# Mutating a minibinder against a FAS1-like dehydratase domain

This site asks a binder to satisfy the backbone hydrogen bonds of an exposed strand while covering a neighboring helical surface of mixed nonpolar and polar character. The target is a FAS1-like dehydratase domain-containing protein from Priestia, and the binder has 63 residues.

Target sequence: MIDGKFSILITKQDVQEYANSVNEKEGIYFSEEDAKQHGFASIPLPPSMPFLFLKPKEVLFHGVVHRTQSFDYNQPLYIDTNYMCEYTFKEVKRRHGYIFYEQKLTIFSEKGNQVATCSSTLIKGERE

Starting binder: RIDLDFGKYENGKPVLEVTVTFSSGEEVTRTVEMKNLPPPKDDPERYYQLLKEQMQEAIRTIL

Predicted starting complex, target first:
Amino acid sequence: MIDGKFSILITKQDVQEYANSVNEKEGIYFSEEDAKQHGFASIPLPPSMPFLFLKPKEVLFHGVVHRTQSFDYNQPLYIDTNYMCEYTFKEVKRRHGYIFYEQKLTIFSEKGNQVATCSSTLIKGERE
Amino acid sequence: RIDLDFGKYENGKPVLEVTVTFSSGEEVTRTVEMKNLPPPKDDPERYYQLLKEQMQEAIRTIL
């Protein structure tokens, strides 16, 4: 089981780089004015961006296949805002030559309120 | 809430199923054609680049 706590702070430039890498062109990711016109407090992170924070590198390079991915938001994540994250990764079972894993990232505001949760189920062959 | 399932097939083609559940309780489900991903052990960097591209694209079809 691999666990970790860390903080993140994402800049406007980080969002622009991610948006460009995934061909996202929505103006709310490039302009604070556009974001505010759409009801956001500032530039929000694209919904899939927290995926970047789920990186147990050695397991991912050994033939692990993503089966499911979820993102659960209580509010958007915003640029220039500190969030505290708790990461867990665990093996949940082994069946028929496969290993099943779950990983979970829980994201908290500086006040301690849970803002978002990102979860994955992963499958790997036992011999890699 | 956004849920993605990578294990689905439609007409023999792999599809990505995305479900968005809104705070009202309304659910919207879409499927999009999934690009061929390389085996993750052969090319992990490309696997994850394509995975993130496809996830954001699928979410965009609903949002």

All structures and effects on binding described here come from computation rather than experiment. Each mutant is built on and compared with the working design, the best one up to that point. Residues belong to the binder unless marked as the target's.

## Arginine 1 to lysine, glutamine 56 to alanine

Arg1, on the first strand, forms a salt bridge with target Asp72. Gln56, on the helix, lies against target Val22 and hydrogen-bonds to target Glu24 and Ser48. With both mutations, predicted affinity is raised, and they are carried forward.

Lys1 touches target Asp72 without the bridge, and Ala56 touches only target Val22. Asp3 gains a hydrogen bond to target Ser70, and Arg60 to the backbone of target Val22. A smaller residue may let the helix settle better, although neither mutation is isolated.

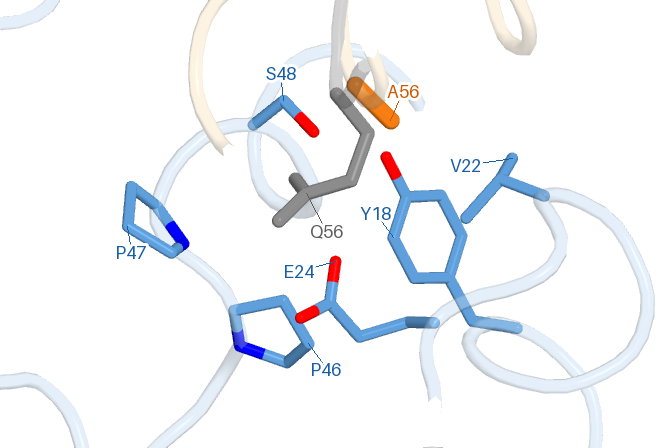
Glutamine 56 to alanine near target Val22, Glu24 and Ser48, with the old side chain gray, the new one orange and target residues blue. Dashes in these pictures mark polar contacts in a single prediction; only those that persist from model to model count as bonds in the text.

## Tyrosine 47 to asparagine, tyrosine 48 to arginine

On the helix, Tyr47 hydrogen-bonds to the backbone of target His66, and Tyr48 rests against target Phe51. This pair of mutations is predicted to hinder binding and is dropped.

Arg48 still meets target Phe51, but Asn47 has no stable partner, probably because it is too short to reach the strand.

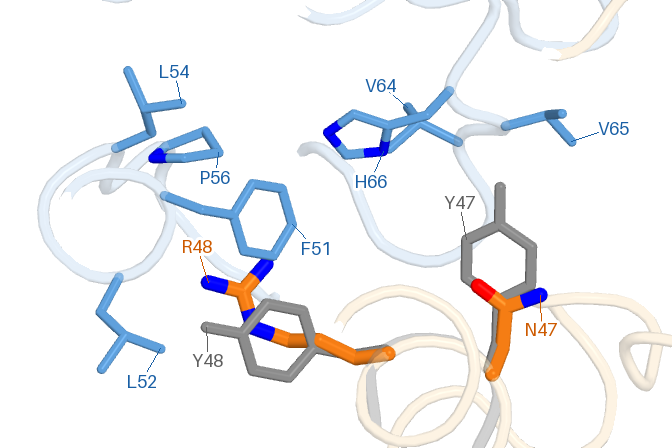
Tyrosine 47 to asparagine and tyrosine 48 to arginine, with target Phe51 and His66.

## Phenylalanine 6 to aspartate, tyrosine 47 to glutamine

Phe6, in a loop, lies along target His66 through Gln69 and pairs its backbone with target Arg67, beside the Tyr47 hydrogen bond. The mutant's computed affinity sinks far below that of the working design.

No reliable bound arrangement emerges. Replacing a packed ring with a carboxylate, which is costly to strip of water, is a plausible cause, though losing Tyr47 may contribute.

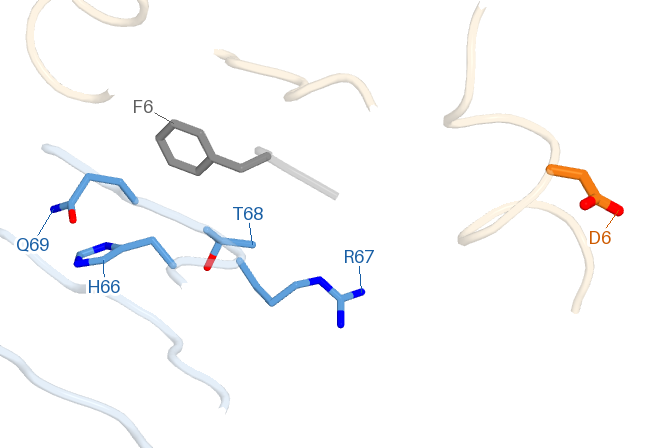
Phenylalanine 6 to aspartate, laid onto the earlier design's pose beside target His66 through Gln69.

## Alanine 56 to methionine, leucine 63 to tyrosine

Ala56 contacts target Val22, while the terminal Leu63 grazes target Pro47. So mutated, the binder is expected to bind about as strongly, and the working design stands.

Met56 extends to target Glu24 and Pro47, and Tyr63 makes no lasting contact. The gains may be offset elsewhere, since Asp3 loses its hydrogen bond and Ile59 leaves target Ser48.

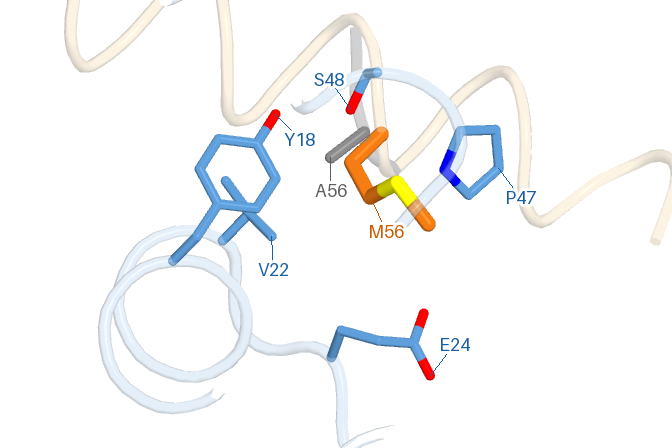
Alanine 56 to methionine, with target Val22, Glu24 and Pro47.

## Lysine 41 to tyrosine, leucine 51 to phenylalanine

The loop residue Lys41 forms a salt bridge with target Glu128, and the helical Leu51 sits against target Phe51 and His66. Given these mutations, the mutant is expected to fall short of the working design.

Tyr41 trades the bridge for contact with target His62 and Gly63, while the binder's new Phe51 keeps leucine's partners. Either the lost charge pair or the added bulk could be responsible.

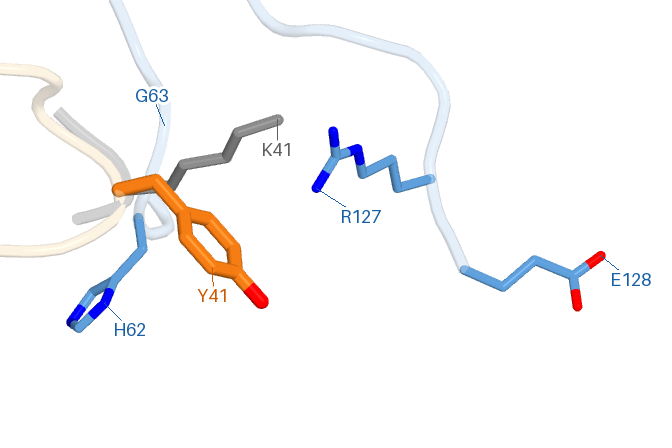
Lysine 41 to tyrosine, with target His62, Gly63 and Glu128.

## Tyrosine 47 to leucine, tyrosine 48 to isoleucine, glutamate 53 to lysine

The original helix residues contact target His66, Phe51 and Val22, respectively. Relative to the working design, modelled affinity is lowered.

Ile48 adds target Phe61 and Lys53 keeps target Val22, but Leu47 only brushes target Val64, and Pro40 loses target Gly63 through Val65. Leucine cannot replace the tyrosine hydrogen bond, which may help seat this region.

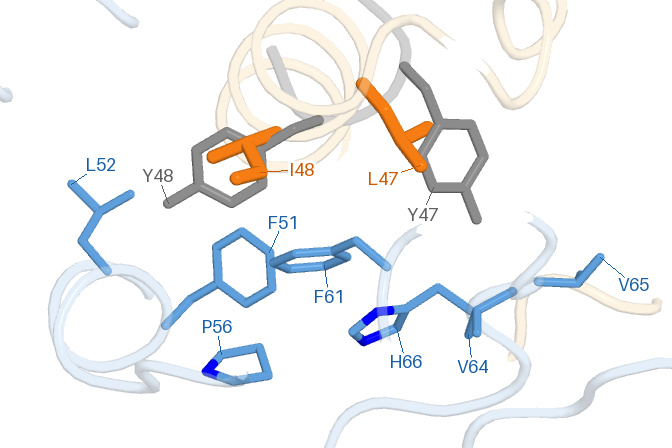
Tyrosine 47 to leucine and tyrosine 48 to isoleucine, with target Phe51, Phe61, Val64 and His66.

## Glycine 7 to asparagine, lysine 52 to methionine

Gly7, in a loop, scarcely reaches target Arg67, and Lys52 extends from the helix onto target Phe51 and Leu52. Together, the mutations help predicted binding and enter the working design.

Asn7 lies against target Arg67 and hydrogen-bonds to its backbone, while Tyr48 gains a hydrogen bond to target His66. Met52 covers the same nonpolar pair without a charge. Either mutation could account for the gain.

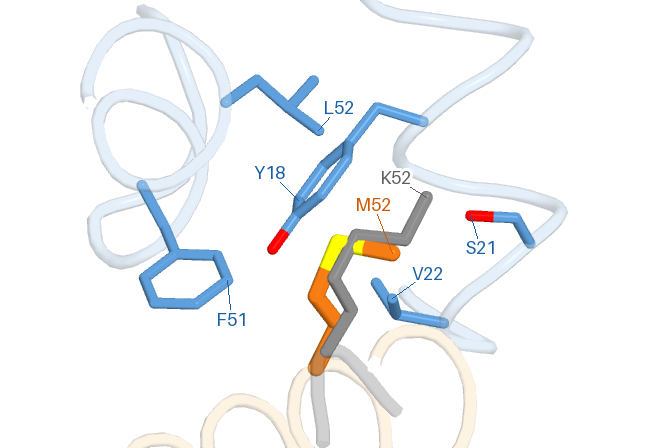
Lysine 52 to methionine, with target Phe51 and Leu52.

## Leucine 4 to phenylalanine, tyrosine 48 to tryptophan

Leu4, on the first strand, pairs with the backbone of target Gln69 and contacts target Phe71. Tyr48 meets target Phe51 and His66. Computed affinity stays roughly level, and neither mutation is kept.

Both larger rings retain those partners, although Trp48 lacks the hydrogen bond to target His66. The extra bulk appears to fit without net benefit.

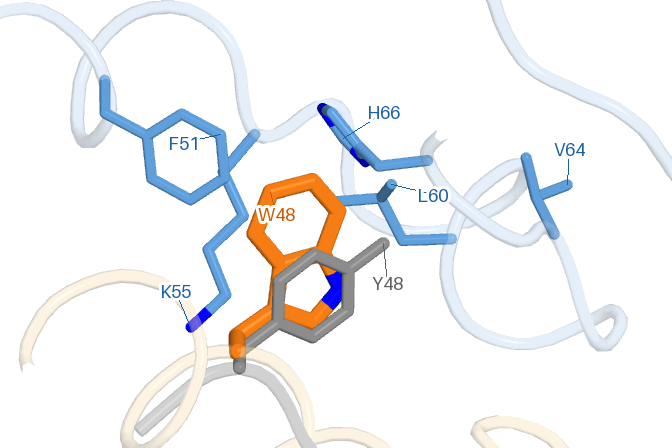
Tyrosine 48 to tryptophan, with target Phe51 and His66.

## Aspartate 3 to asparagine, lysine 41 to glutamine

The strand residue Asp3 lightly touches target Gln69 and Ser70, and Lys41 pairs with target Glu128. With both charges removed, the binder is predicted to bind less strongly.

Asn3 stays peripheral, while Gln41 loses the salt bridge and merely skims target Gly63. A second setback on replacing Lys41 suggests that the charge pair matters.

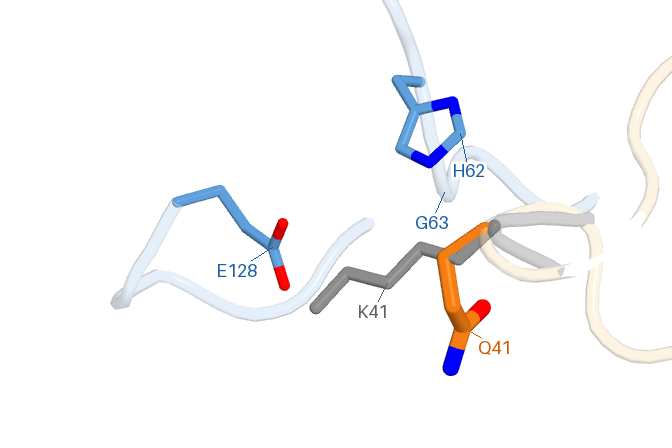
Lysine 41 to glutamine, with target Gly63 and Glu128.

## Lysine 1 to arginine, asparagine 7 to glycine, alanine 56 to glutamate

Lys1 touches target Asp72, Asn7 bonds to target Arg67, and Ala56 rests on target Val22. This mutant is expected to trail the working design.

Arg1 regains its salt bridge, but Gly7 loses the hydrogen bond. Glu56 bonds to target Tyr18 and Ser48 while sitting near the like-charged target Glu24. Repulsion is possible, but the two reversions could also explain the decline.

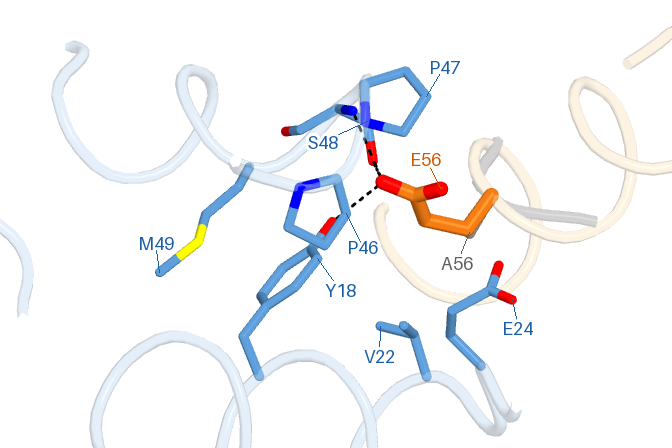
Alanine 56 to glutamate, with target Tyr18, Glu24 and Ser48.

## Proline 14 to arginine, tyrosine 48 to asparagine, glutamine 54 to tyrosine

Pro14, on a strand, and Gln54, on the helix, have no consistent target partner. Tyr48 contacts target Phe51 and hydrogen-bonds to target His66. Predicted affinity is raised, and all three mutations are carried forward.

Arg14 and Tyr54 remain off the interface, and Asn48 hardly reaches its former partners. Ile2 and Met55 gain contact with target Phe71, while Asn7 loses its hydrogen bond. These contacts do not clearly explain the improvement.

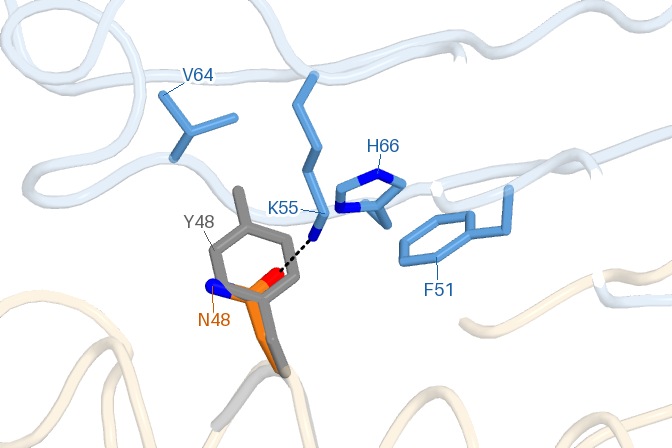
Tyrosine 48 to asparagine, with target Phe51 and His66.

## Phenylalanine 6 to glutamine, tyrosine 47 to methionine

Phe6 spans target His66 through Gln69, and Tyr47 bonds to the backbone of target His66. These mutations severely hinder modelled binding.

The binder again cannot be placed with confidence. Both replacements are neutral, which suggests that losing the two aromatic residues is damaging even without an added charge.

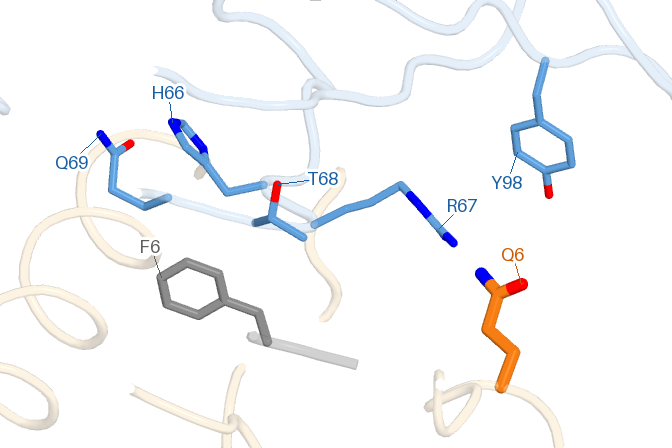
Phenylalanine 6 to glutamine, laid onto the earlier design's pose beside target His66 through Gln69.

## Leucine 4 to threonine, phenylalanine 6 to tryptophan

Leu4 covers target Gln69 and Phe71, next to the stretch beneath Phe6. The mutant's predicted affinity sinks far below that of the working design.

Both new residues keep their backbone pairing and add a hydrogen bond to the target backbone, but Thr4 gives up leucine's packing. Lost nonpolar cover, or an oversized Trp6, probably outweighs the new bonds.

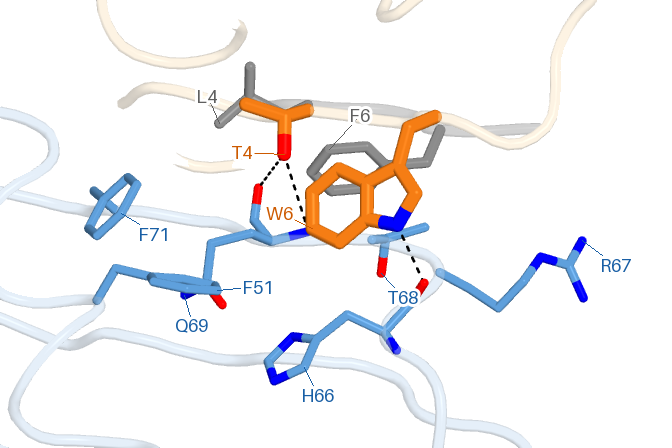
Leucine 4 to threonine and phenylalanine 6 to tryptophan, with target His66, Gln69 and Phe71.

## Aspartate 3 to asparagine, proline 40 to histidine, leucine 63 to tryptophan

Pro40 lays its loop against target Gly63 through Val65, whereas Asp3 and Leu63 make only marginal contacts. With these mutations, the binder is expected to bind much less strongly.

Asn3 changes little, and Trp63 rests on target Pro47. His40 bonds to the backbones of target Phe61 and Gly63 but leaves target Val65. The contacts offer no clear explanation, though proline's rigidity may help shape the loop.

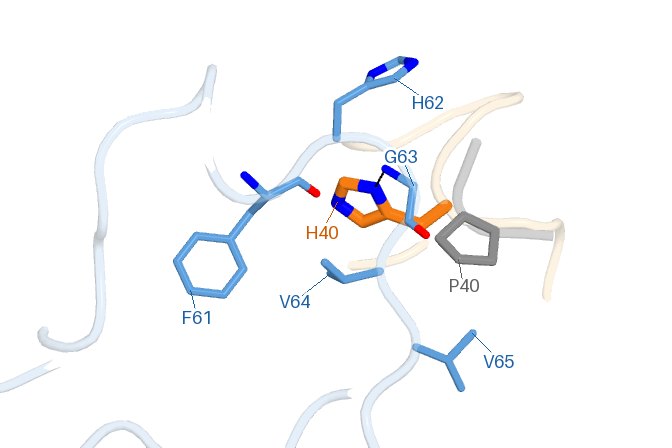
Proline 40 to histidine, with target Phe61 through Val65.

## Lysine 1 to arginine, asparagine 7 to glycine

Lys1 contacts target Asp72, and Asn7 now only grazes target Arg67. Given both reversions, the mutant is expected to fall far short of the working design.

Arg1 restores the salt bridge and Gly7 stays marginal, so the contacts do not account for the loss. Glycine may loosen the loop beside Phe6. The result also cautions against blaming Glu56 for the earlier decline.

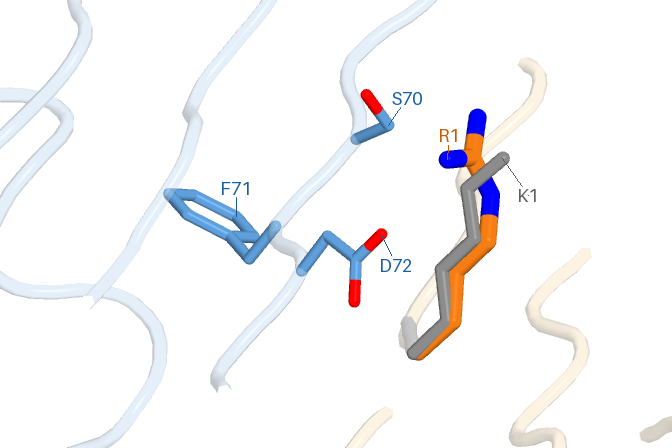
Lysine 1 to arginine, with target Ser70, Phe71 and Asp72.

## Isoleucine 2 to valine, aspartate 5 to glutamate

On the first strand, Ile2 meets target Phe71 through both backbone and side chain, and Asp5 brushes target Arg67. Computed affinity is sharply lowered.

Val2 and Glu5 keep the same contacts, leaving the drop unexplained. Valine may cover the target ring less fully.

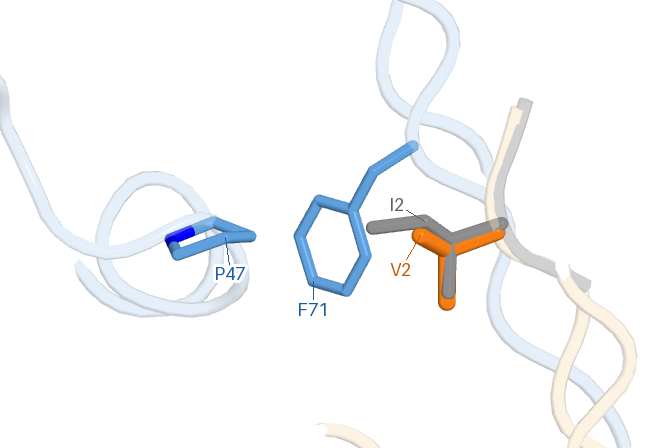
Isoleucine 2 to valine, with target Pro47 and Phe71.

## Lysine 1 to tyrosine, methionine 52 to phenylalanine

Lys1 touches target Asp72, and Met52 covers target Phe51 and Leu52. The pair greatly hinders predicted binding.

Tyr1 keeps its partner, and Phe52 adds target Tyr18 and Val22. However, Tyr47 and Gln49 lose their hydrogen bonds to the backbones of target His66 and Ser21, suggesting that the rigid ring displaces the helix.

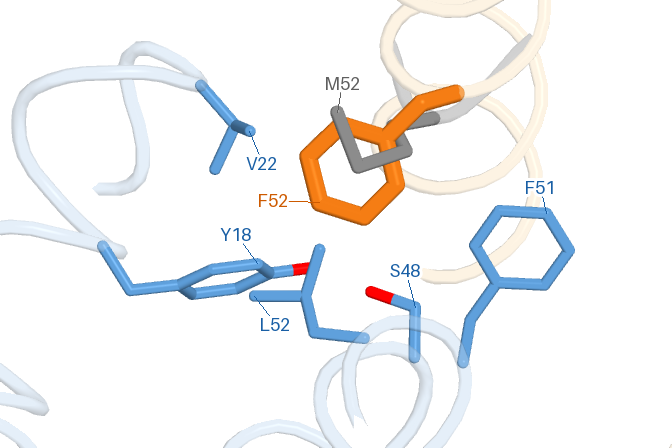
Methionine 52 to phenylalanine, with target Tyr18, Val22, Phe51 and Leu52.

## Leucine 51 to tyrosine, glutamate 53 to leucine

Leu51 sits against target Phe51 and His66, and Glu53 against target Val22. The mutant's modelled affinity falls far below that of the working design.

Both positions keep their partners, and Tyr51 adds a hydrogen bond to target Gln69. Yet Phe6 loses target His66 and Gln69, and Gln49 loses its bond. The larger residue at 51 may crowd Phe6.

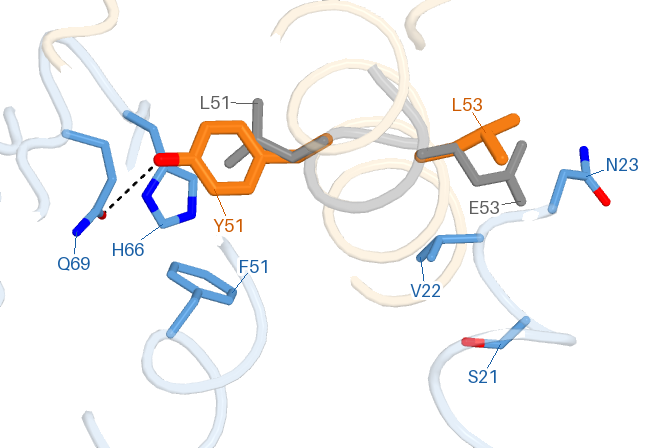
Leucine 51 to tyrosine and glutamate 53 to leucine, with target Val22, Phe51, His66 and Gln69.

## The final design and what the target wants

The best design carries Lys1, Asn7, Arg14, Asn48, Met52, Tyr54 and Ala56. It is predicted to bind far better than the starting binder, with a confidently modelled interface.

Final binder: KIDLDFNKYENGKRVLEVTVTFSSGEEVTRTVEMKNLPPPKDDPERYNQLLMEYMAEAIRTIL

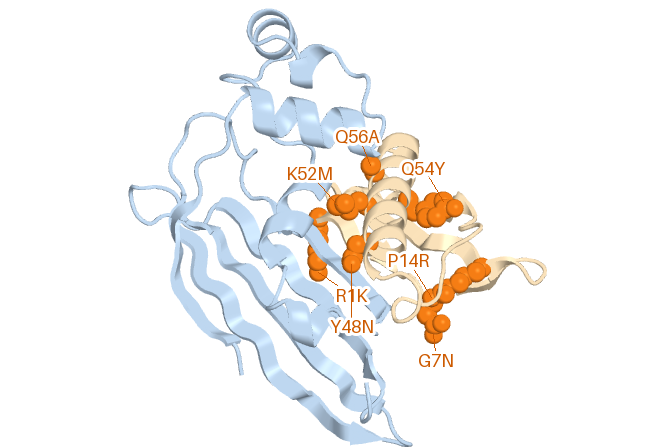
The final complex, with the target pale blue, the binder pale orange and side chains that differ from the start as orange spheres.

The predictions favor a binder that pairs its backbone with target Arg67, Gln69 and Phe71 and covers that strand with nonpolar side chains: Ile2, leucine or phenylalanine at 4, and Phe6. They also favor keeping Lys1 and Asn7 together, Pro40 against target Gly63 through Val65, and a positive charge at 41 facing target Glu128.

On the helix, the favored design anchors Tyr47 and Gln49 to the target backbone and places Leu51, Met52 and Met55 around target Phe51. Ile59 covers target Pro47, and Arg60 pairs with target Glu24. Alanine suffices at 56, and position 48 need not be aromatic.

The predictions disfavor replacing Phe6 and Tyr47 together, as well as mutants with threonine at 4 or aromatic rings at 51 or 52, although every mutation is tested alongside others. Added hydrogen bonds and salt bridges do not reliably improve predicted binding, particularly when existing packing is lost.